# Mutating an antibody Fv against a PilZ domain-containing protein

The starting design was an antibody Fv, a pair of heavy and light variable domains, set against a PilZ domain-containing protein from Methylobacteriaceae.

Target: MSSHAGFPIDTPPTPGEVGLIAVDEHTSIGCWVHDISAQDVEIVVPDASLVPDVFMLTSSAKESIKVCRTLWRTDEMIGARQL

Starting design: VH: QVQLPESGPRLVKPSETLSLTCSVSGESISNRTLIWTWIRQHPGKGLEWIGNIIYNGQTIYSPSLKTRLTISIDTSKNQFYLRLNSATAADTAVYYCARARAIFLRGYLYPRGMDVWGQGTTVTVSS VL: DIVMTQSPLSLPVTPGEPASISCRSSQSLEDEIYERLRDWYLQKPGQSPQLLIYLLSERASGVPDRFSGSGSGTYFTLKISRVEAEDVGVYYCMQEAYVPFTFGQGTKVEIK

Predicted starting complex, target first:
């Protein structure tokens, strides 16, 4: 097994504001949102596989709805770009 | 906007300790999604990674430098540091600090691109 | 250590023409997600490096869409669809999957 470059940490980082991802009209997923730039966000969720490639995101701090397209994902993180 | 100026002595004598400071502004060094990095560039040559540190003081070092190298962080000053003991002429380089974004995967935090760099500071190791 | 080998090392270009730089790792990066831990940087004359591409193919914020990255296995490629005069400098590939993180030796792009 090759040595990889990761730092072991106990839990996913939760760096930003609380947010909600609208999955359908009855279901939202709670998340943590960190703005990377004017267009890019990084999101921490319990299960990223439940989030569609294009989704609506709201953040408590901004009180606005963003439509985002997924750029990359892991099990618990999504990198996304605002459309 | 995020800035990462490097500072420290420009001239270091052989066998002495090379010490540099990266002062972070526009971003908290305690941000758990970020990885803080030292890179150097020898005269007329390419880039060499030195090591990484995160908010809680954990480090990953280049194996070739590990026995001489200490990277540390002071969250109250929003700074991180490079110390390289027993300097030789081979340590003459431009030193950069950088911020890496990270991904979390399977209990590990991995760097994924250094998207902010300092302006670089030249350190010469000479008698 | 994983050696990153760039080709070509010198690339004279005419503005408006496409350019391509390749990078080869000395060994496979094993895992699907670790394989994506590869970057491209540009160091313009007299400046610090700047990130162009991360995760193999994702453009960093503010990078024009004439830059694209792709690859698989031990090879990955940076393409510039139409070179502009501001694109001159030294391009570096990098892997950050395995310690030590390693850069390619650089490709100098200049106007001919």
């Amino acid at each position: 097994m090759s040595s990889h470059a990761g730092f072991p940490i106990d839990t996913p980082p939760t760096p930003g504001e609380v947010g909600l991802i609208a999955v359908d009209e009855h279901t939202s997923i709670g998340c943590w949102v960190h703005d990377i730039s004017a267009q890019d966000v990084e999101i921490v969720v319990p299960d990223a596989s439940l989030v569609p490639d294009v989704f609506m995101l709201t953040s408590s701090a901004k009180e606005s709805i963003k439509v985002c397209r997924t750029l990359w994902r892991t099990d618990e993180m999504i990198g996304a770009r605002q459309l | 906007q995020v800035q990462l100026p490097e500072s420290g002595p420009r001239l270091v004598k052989p066998s002495e300790t090379l010490s540099l400071t990266c002062s972070v502004s526009g971003e908290s060094i305690s941000n758990r999604t970020l990885i803080w990095t030292w890179i150097r560039q020898h005269p007329g040559k390419g880039l060499e990674w030195i090591g990484n540190i995160i908010y809680n003081g954990q480090t990953i070092y280049s194996p070739s430098l590990k026995t001489r190298l200490t990277i540390s962080i002071d969250t109250s000053k929003n700074q991180f540091y490079l110390r390289l003991n027993s300097a030789t002429a081979a340590d003459t380089a431009v030193y950069y600090c950088a911020r890496a974004r990270a991904i979390f995967l399977r209990g590990y935090l991995y760097p994924r691109g250094m998207d902010v760099w300092g302006q670089g500071t030249t350190v010469t190791v000479s008698s | 250590d994983i050696v990153m080998t760039q080709s070509p090392l010198s690339l004279p270009v005419t503005p408006g023409e496409p350019a391509s730089i390749s990078c080869r790792s000395s060994q496979s990066l094993e895992d699907e997600i670790y394989e994506r831990l590869r970057d491209w940087y540009l160091q313009k004359p007299g400046q610090s490096p700047q990130l162009l591409i991360y995760l193999l193919s994702e453009r960093a914020s503010g990078v024009p869409d004439r830059f694209s990255g792709s690859g698989s296995g031990t090879y990955f490629t940076l393409k510039i669809s139409r070179v502009e005069a501001e694109d001159v400098g030294v391009y570096y590939c990098m892997q950050e999957a395995y310690v030590p993180f390693t850069f390619g030796q650089g490709t100098k792009v200049e106007i001919k």

The structures and binding changes described here came from computational prediction, not from experiments. Numbering is sequential along each chain, rather than by an antibody scheme.

The Fv held two regions of the target. Heavy CDR-H3 ran along the target's N-terminal loop, making backbone hydrogen bonds to Phe7 and Ile9, while CDR-H2 packed against Phe7 and light CDR-L3 covered Ala5. On the folded domain, heavy Ile103, light Tyr54 and light Leu55 met target Trp72, and heavy Arg112 formed a salt bridge with target Glu42. This design was the first lead, and each candidate was built from the current lead and compared with it.

## Heavy T59I/I60P/L105F

Heavy T59I/I60P/L105F left predicted binding about the same and was not kept. In CDR-H2, heavy Pro60 still touched target Phe7 but lost Ala5, and heavy residue 59 remained peripheral. In CDR-H3, heavy Phe105 packed on target Thr74, which leucine had only grazed, while heavy Tyr110 lost its hydrogen bond to target His4.

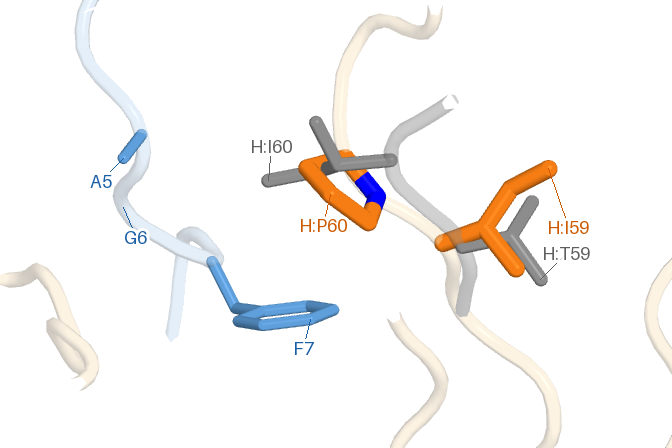
Heavy I60P and T59I near target Ala5, Gly6 and Phe7, with old side chains in gray, new ones in orange and target residues in blue. The close-ups each come from a single predicted structure, whose polar contacts are dashed; the text goes by what most predictions agree on, which may be fewer bonds.

## Heavy I35V/R112T and light R59E

Heavy I35V/R112T with light R59E was predicted to diminish binding and was dropped. The model could not place this candidate reliably, so its contacts are unknown. Previously, heavy Ile35 had packed on target Phe7, heavy Arg112 had paired with target Glu42, and light Arg59 had bonded through its backbone to target Arg81. Threonine cannot form that salt bridge, a possible cause among several.

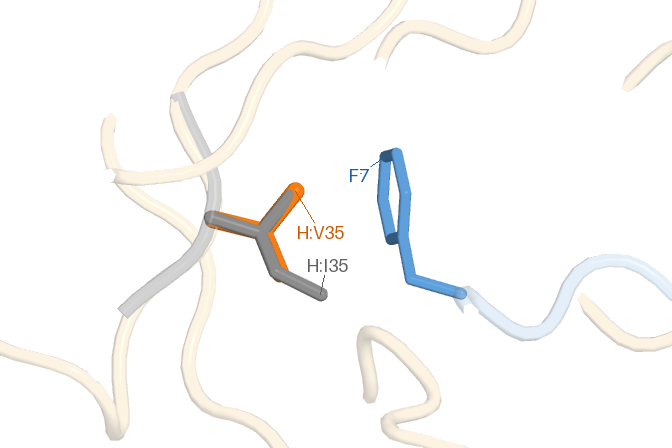
Heavy I35V beside target Phe7, with the variant laid onto the earlier design's pose.

## Light F101Y

Light F101Y was predicted to boost binding and became the current lead. This CDR-L3 ring kept its packing on target Ala5 and added a hydrogen bond to that residue's backbone. Tyrosine probably suited the site because an extended loop leaves backbone groups available to a hydroxyl.

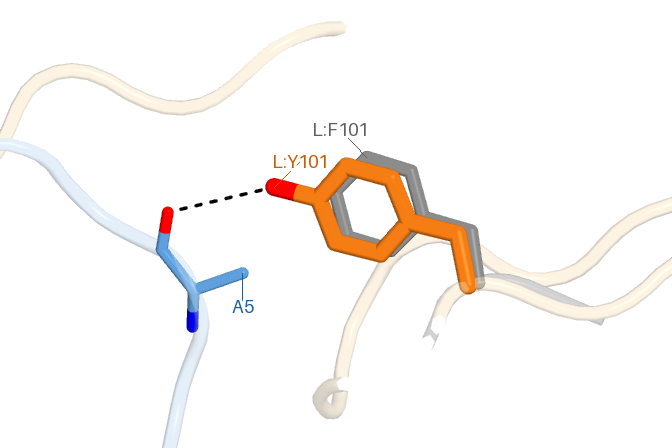
Light F101Y beside target Ala5.

## Heavy F104W

With heavy F104W, the Fv was less likely to bind, by the model, so phenylalanine stayed. In CDR-H3 it had bridged target Ile9, Thr11, Pro12 and Pro13 on one side and Glu76 and Met77 on the other. Tryptophan kept the first group and bonded to the Ile9 backbone, but lost the second group and a backbone hydrogen bond to target Thr74. The larger ring may have fitted this space poorly.

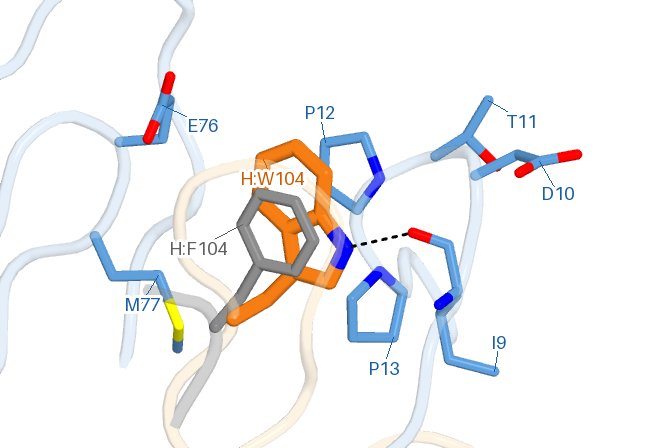
Heavy F104W among target Ile9 to Pro13, Glu76 and Met77.

## Heavy I60K/L105T and light E58V

The model rated heavy I60K/L105T with light E58V more likely to bind, and all three were carried forward. Where isoleucine had only packed, heavy Lys60 hydrogen-bonded to the backbone of target His4 and Gly6 while still touching Phe7. Lysine's long stem and amino tip can serve both roles. Heavy Thr105 stayed on target Thr74, and in CDR-L2, light residue 58 moved from target Trp72 to Leu71. Light Tyr101 lost its new hydrogen bond. No single mutation could be credited.

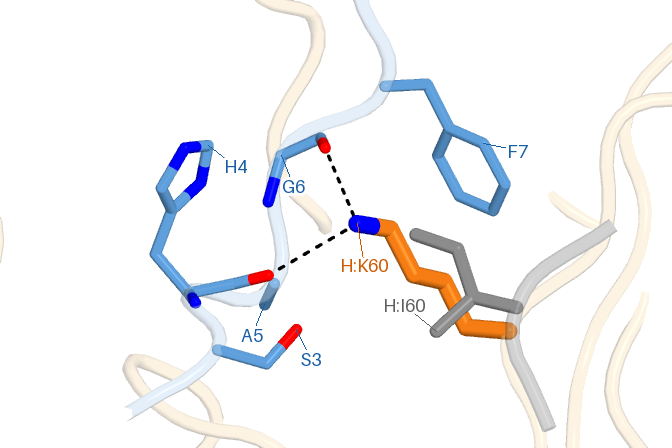
Heavy I60K along target Ser3 to Phe7.

## Light Y98F

Light Y98F made no clear difference to predicted binding and was set aside. Without its hydroxyl, this CDR-L3 ring still packed on target His4 but no longer on Ser2, suggesting that the chain's very tip contributed little.

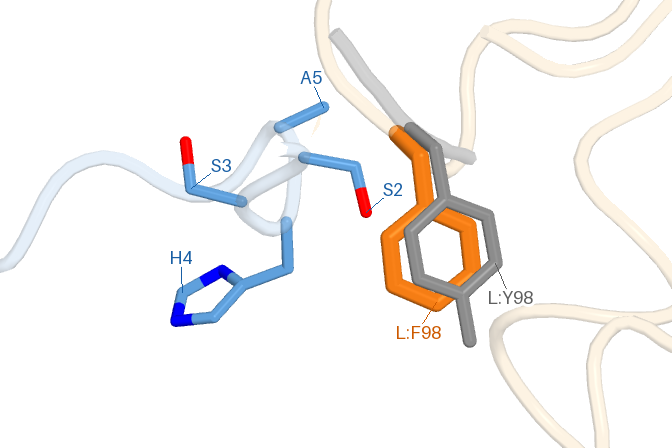
Light Y98F near target Ser2 to Ala5.

## Heavy R32G/T33W and light R36K

Heavy R32G/T33W with light R36K boosted predicted binding and took over as the current lead. In CDR-H1, heavy Thr33 had packed only on target Pro13. Tryptophan spread across target Pro12, Pro13, His34, Val44 and Met77 and bonded to the Thr14 backbone, linking the loop to the folded domain.

Heavy residue 32 barely reached the target, and light residue 36 made no lasting contact, so the broad indole was the likeliest contributor, though it was not tested alone. Nearby, heavy Thr105 and Arg106 gained hydrogen bonds to target Glu76 as heavy Ile103 and Phe104 let go of Thr74.

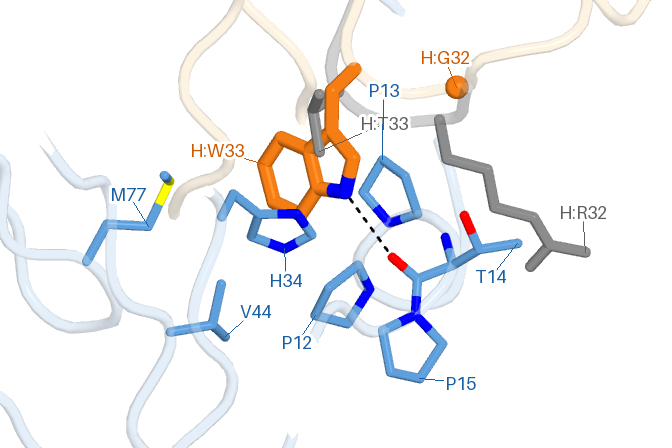
Heavy T33W and R32G near target Pro12 to Pro15, His34, Val44 and Met77.

## Light R38L

Predicted binding held steady with light R38L, which was not retained. Neither side chain at this CDR-L1 position consistently touched the target. A salt bridge appeared between heavy Arg106 and target Asp75, without evident benefit.

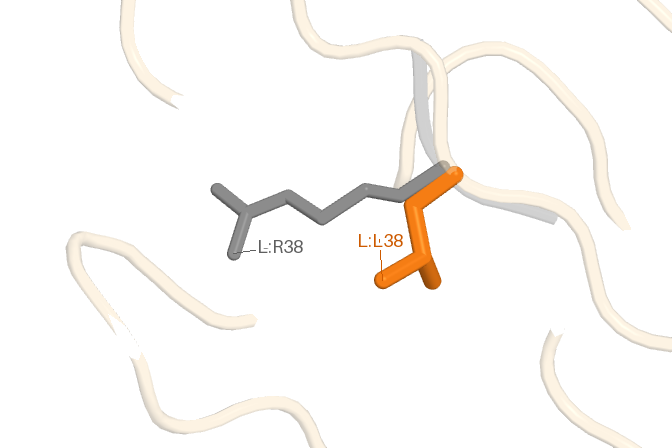
Light R38L, with no target residue close enough to draw.

## Heavy W33N/Y108N and light S61E

Heavy W33N/Y108N with light S61E was less likely to bind, by the model, and was discarded. Heavy Asn33 touched target Pro13 and bonded to His34 but gave up the rest of tryptophan's footprint. In CDR-H3, heavy Asn108 lost tyrosine's packing on target His4 and Pro8. Light Glu61 kept the CDR-L2 hydrogen bond to target Ser37 but brought negative charge near Asp40. Lost aromatic surface and repulsion could both have contributed.

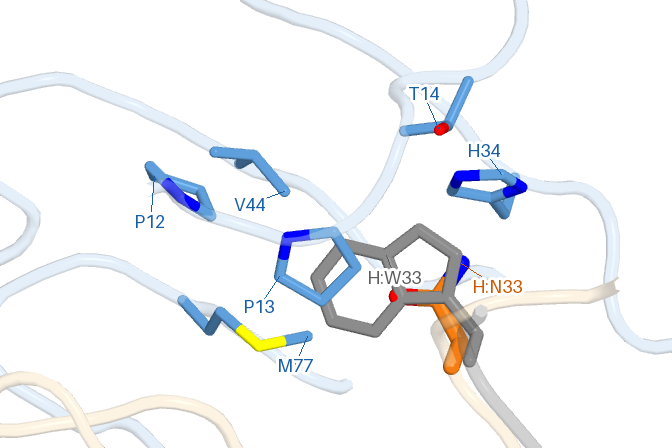
Heavy W33N near target Pro12 to Thr14, His34, Val44 and Met77.

## Heavy F104Y/Y108F and light Y98E

The combination of heavy F104Y/Y108F and light Y98E had little predicted effect, and the current lead stood. Heavy Tyr104 preserved phenylalanine's packing and bonded to the backbone of target Ile9. Heavy Phe108 retained target His4, Gly6 and Pro8, though not Phe7, while light Glu98 only brushed the N-terminus. Both heavy positions seemed to tolerate a ring of similar size.

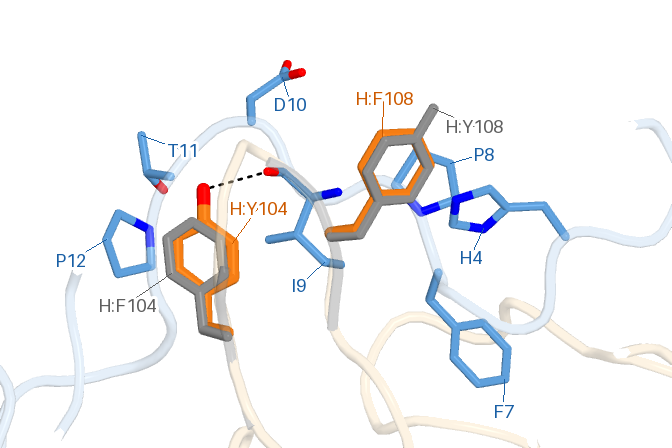
Heavy F104Y and Y108F along target His4 and Phe7 to Pro12.

## Heavy Y108K/L109A and light Y101L

The model predicted diminished binding for heavy Y108K/L109A with light Y101L, and none was kept. Heavy Lys108 bonded to target His4 but lost Pro8. Heavy Ala109 preserved the backbone bond to target Phe7 but lacked leucine's reach to Ile9 and Pro13, and light Leu101 scarcely met target Ala5. Thinner packing along the loop was a plausible cause.

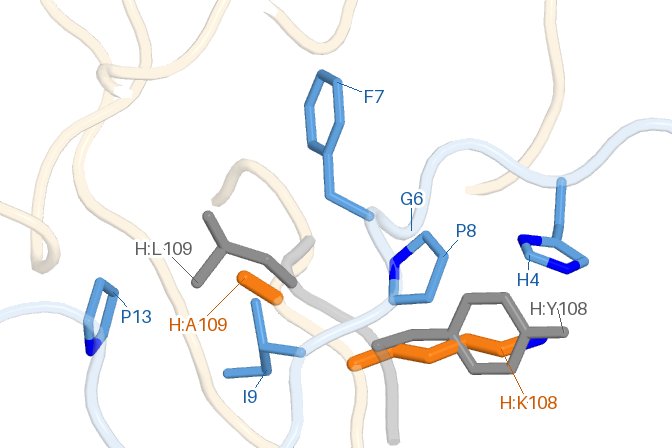
Heavy Y108K and L109A near target His4, Gly6 to Ile9 and Pro13.

## Heavy I53K

Heavy I53K made the Fv more likely to bind, by the model, and joined the current lead. Neither residue at this CDR-H2 position made a stable target contact, and heavy Phe104 lost its packing on target Pro13. The contacts did not explain the gain.

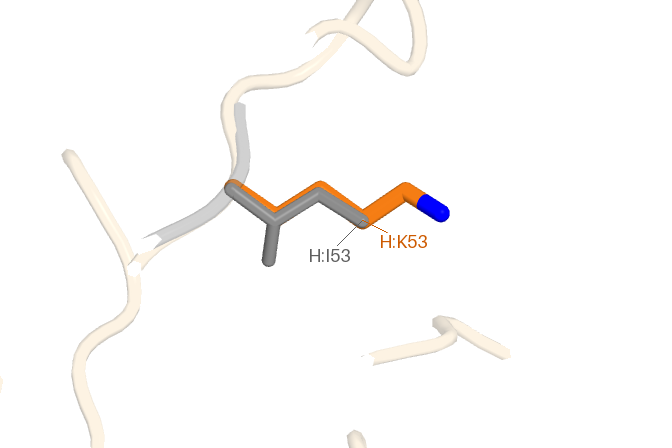
Heavy I53K, with no target residue near enough to show.

## Heavy W33I/N52W and light Y34L

Heavy W33I/N52W with light Y34L diminished predicted binding and was passed over. Heavy Ile33 reached only target Pro13 and His34, suggesting that a smaller hydrophobic group could not replace the indole. Heavy Trp52 packed on target Phe7, as asparagine had. In CDR-L1, light Leu34 lost tyrosine's hydrogen bond and close packing with target His4, another possible cost.

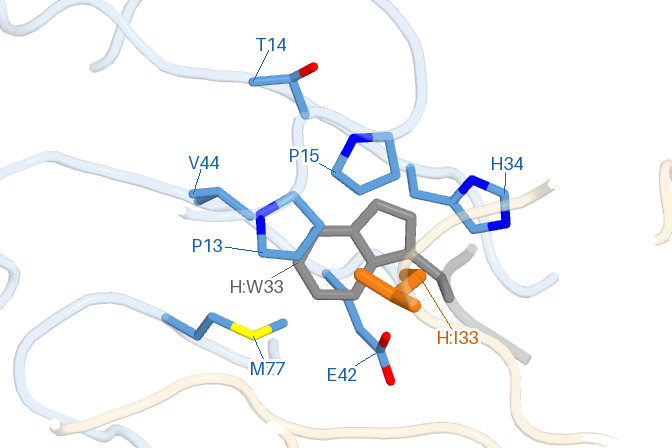
Heavy W33I near target Pro13 to Pro15, His34, Glu42, Val44 and Met77.

## Heavy Y55A/F104Q and light Y54N

Heavy Y55A/F104Q with light Y54N was far less likely to bind, by the model, and was rejected. Heavy Ala55 lost the CDR-H2 contact with target Pro13. Heavy Gln104 traded target Thr11 and Pro12 for contacts with Thr74, Glu76 and Met77. In the framework, light Asn54 lost both the packing and the hydrogen bond that tyrosine had made with target Trp72. New polar contacts apparently could not offset removing three rings.

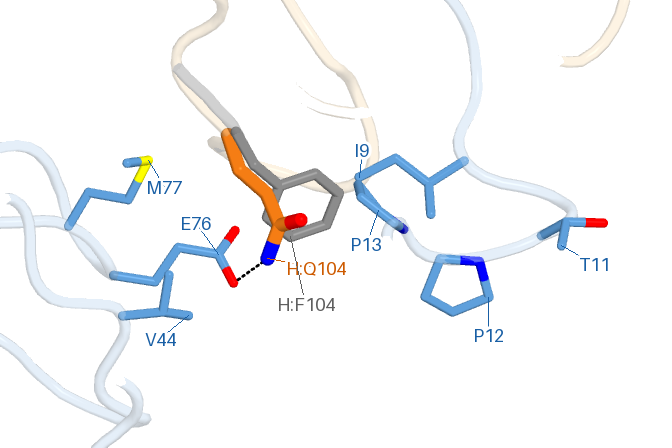
Heavy F104Q among target Ile9, Thr11 to Pro13, Val44, Glu76 and Met77.

## Light Y98E

On its own, light Y98E left predicted binding essentially unchanged and was not adopted. Glutamate touched target Ser3 in place of tyrosine's Ser2 and His4. Together with the phenylalanine result, this suggested a permissive position.

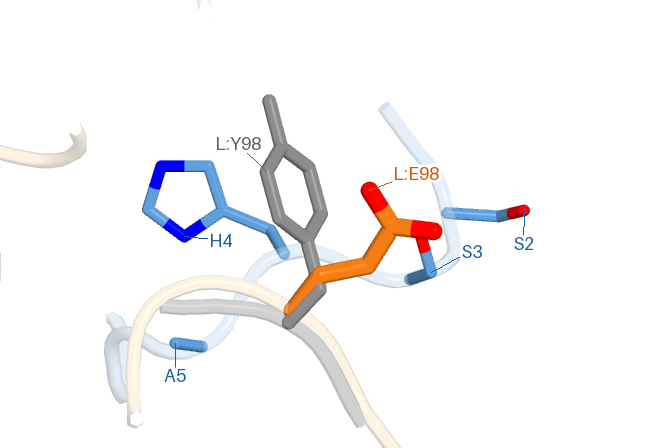
Light Y98E near target Ser2 to Ala5.

## Heavy A102E/Y108R and light S61K

Heavy A102E/Y108R with light S61K was predicted to diminish binding sharply, leaving the current lead in place. Heavy Arg108 lost target His4, and light Lys61 touched target Ser37 without serine's hydrogen bond. Heavy Glu102, like the alanine before it, sat at the margin of target Glu42 and Met77, where a second acid might be unwelcome. These modest contact changes did not fully account for so large a drop.

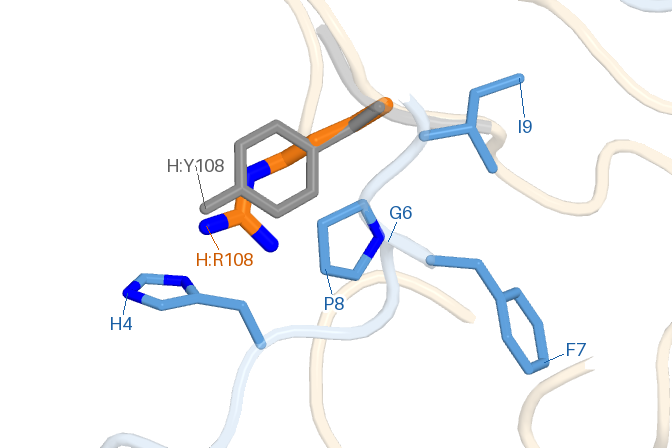
Heavy Y108R along target His4 and Gly6 to Ile9.

## Light L29P

The model found light L29P about as likely to bind as the current lead, so leucine remained. This CDR-L1 position had no persistent target contact either way. Heavy Phe104 regained contacts with target Thr74 and Glu76, to no clear advantage.

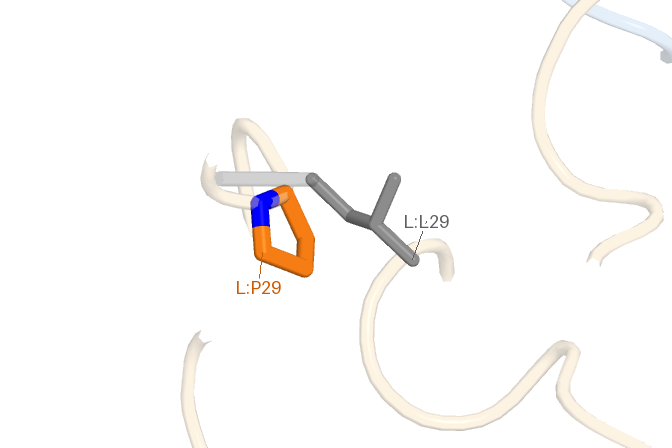
Light L29P, with no target residue within drawing range.

## Heavy N52F/T105I/Y110W

Heavy N52F/T105I/Y110W made binding less likely, by the model, and was not carried forward. Heavy Trp110 extended its packing from target Gly6 to His4 and Ala5. Heavy Phe52 stayed on target Phe7, but heavy Ile35 lost that contact. Heavy Ile105 still touched target Thr74, while the hydrogen bonds from heavy residues 105 and 106 to target Glu76 disappeared. Crowding or lost polar contacts may have outweighed the added surface.

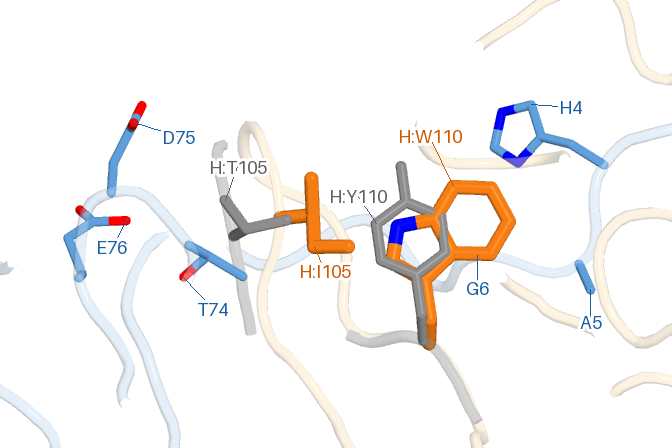
Heavy Y110W and T105I near target His4 to Gly6 and Thr74 to Glu76.

## The final design

The best design carried heavy R32G/T33W/I53K/I60K/L105T and light R36K/E58V/F101Y. Its interface was confidently modelled, and it was predicted to be far more likely to bind than the starting Fv.

Final design: VH: QVQLPESGPRLVKPSETLSLTCSVSGESISNGWLIWTWIRQHPGKGLEWIGNKIYNGQTKYSPSLKTRLTISIDTSKNQFYLRLNSATAADTAVYYCARARAIFTRGYLYPRGMDVWGQGTTVTVSS VL: DIVMTQSPLSLPVTPGEPASISCRSSQSLEDEIYEKLRDWYLQKPGQSPQLLIYLLSVRASGVPDRFSGSGSGTYFTLKISRVEAEDVGVYYCMQEAYVPYTFGQGTKVEIK

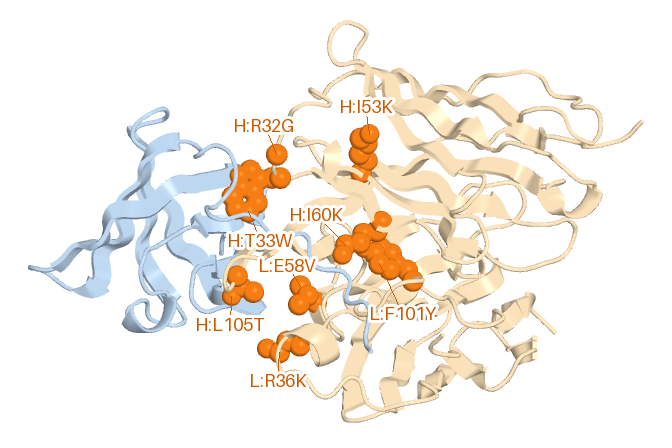
The whole final complex, with the target in pale blue, the binder in pale orange and side chains that differ from the start as orange spheres.

## What the predictions favor

The predictions favor holding the target's N-terminal loop and folded domain together. Along the loop, heavy Gly107 and Leu109 supplied backbone pairing, and heavy Lys60 and light Tyr101 combined packing with groups able to bond to exposed backbone. Aromatic rings were favored at heavy 108 and light 34 beside target His4, with leucine at heavy 109. Around target Pro12 and Pro13, the preferred pair was tryptophan at heavy 33 and a phenylalanine-sized ring at heavy 104.

On the folded domain, the best design kept light Tyr54 against target Trp72, heavy Arg112 opposite Glu42, and small hydroxyl side chains at heavy 105 and light 61 for Glu76 and Ser37. Light 98 tolerated varied chemistry.

The predictions argue against tryptophan at heavy 104. More tentatively, since these mutations came in groups, they discourage replacing the central aromatics with small or charged residues, putting bulky rings at heavy 52, and placing acids near target Asp40 or Glu42.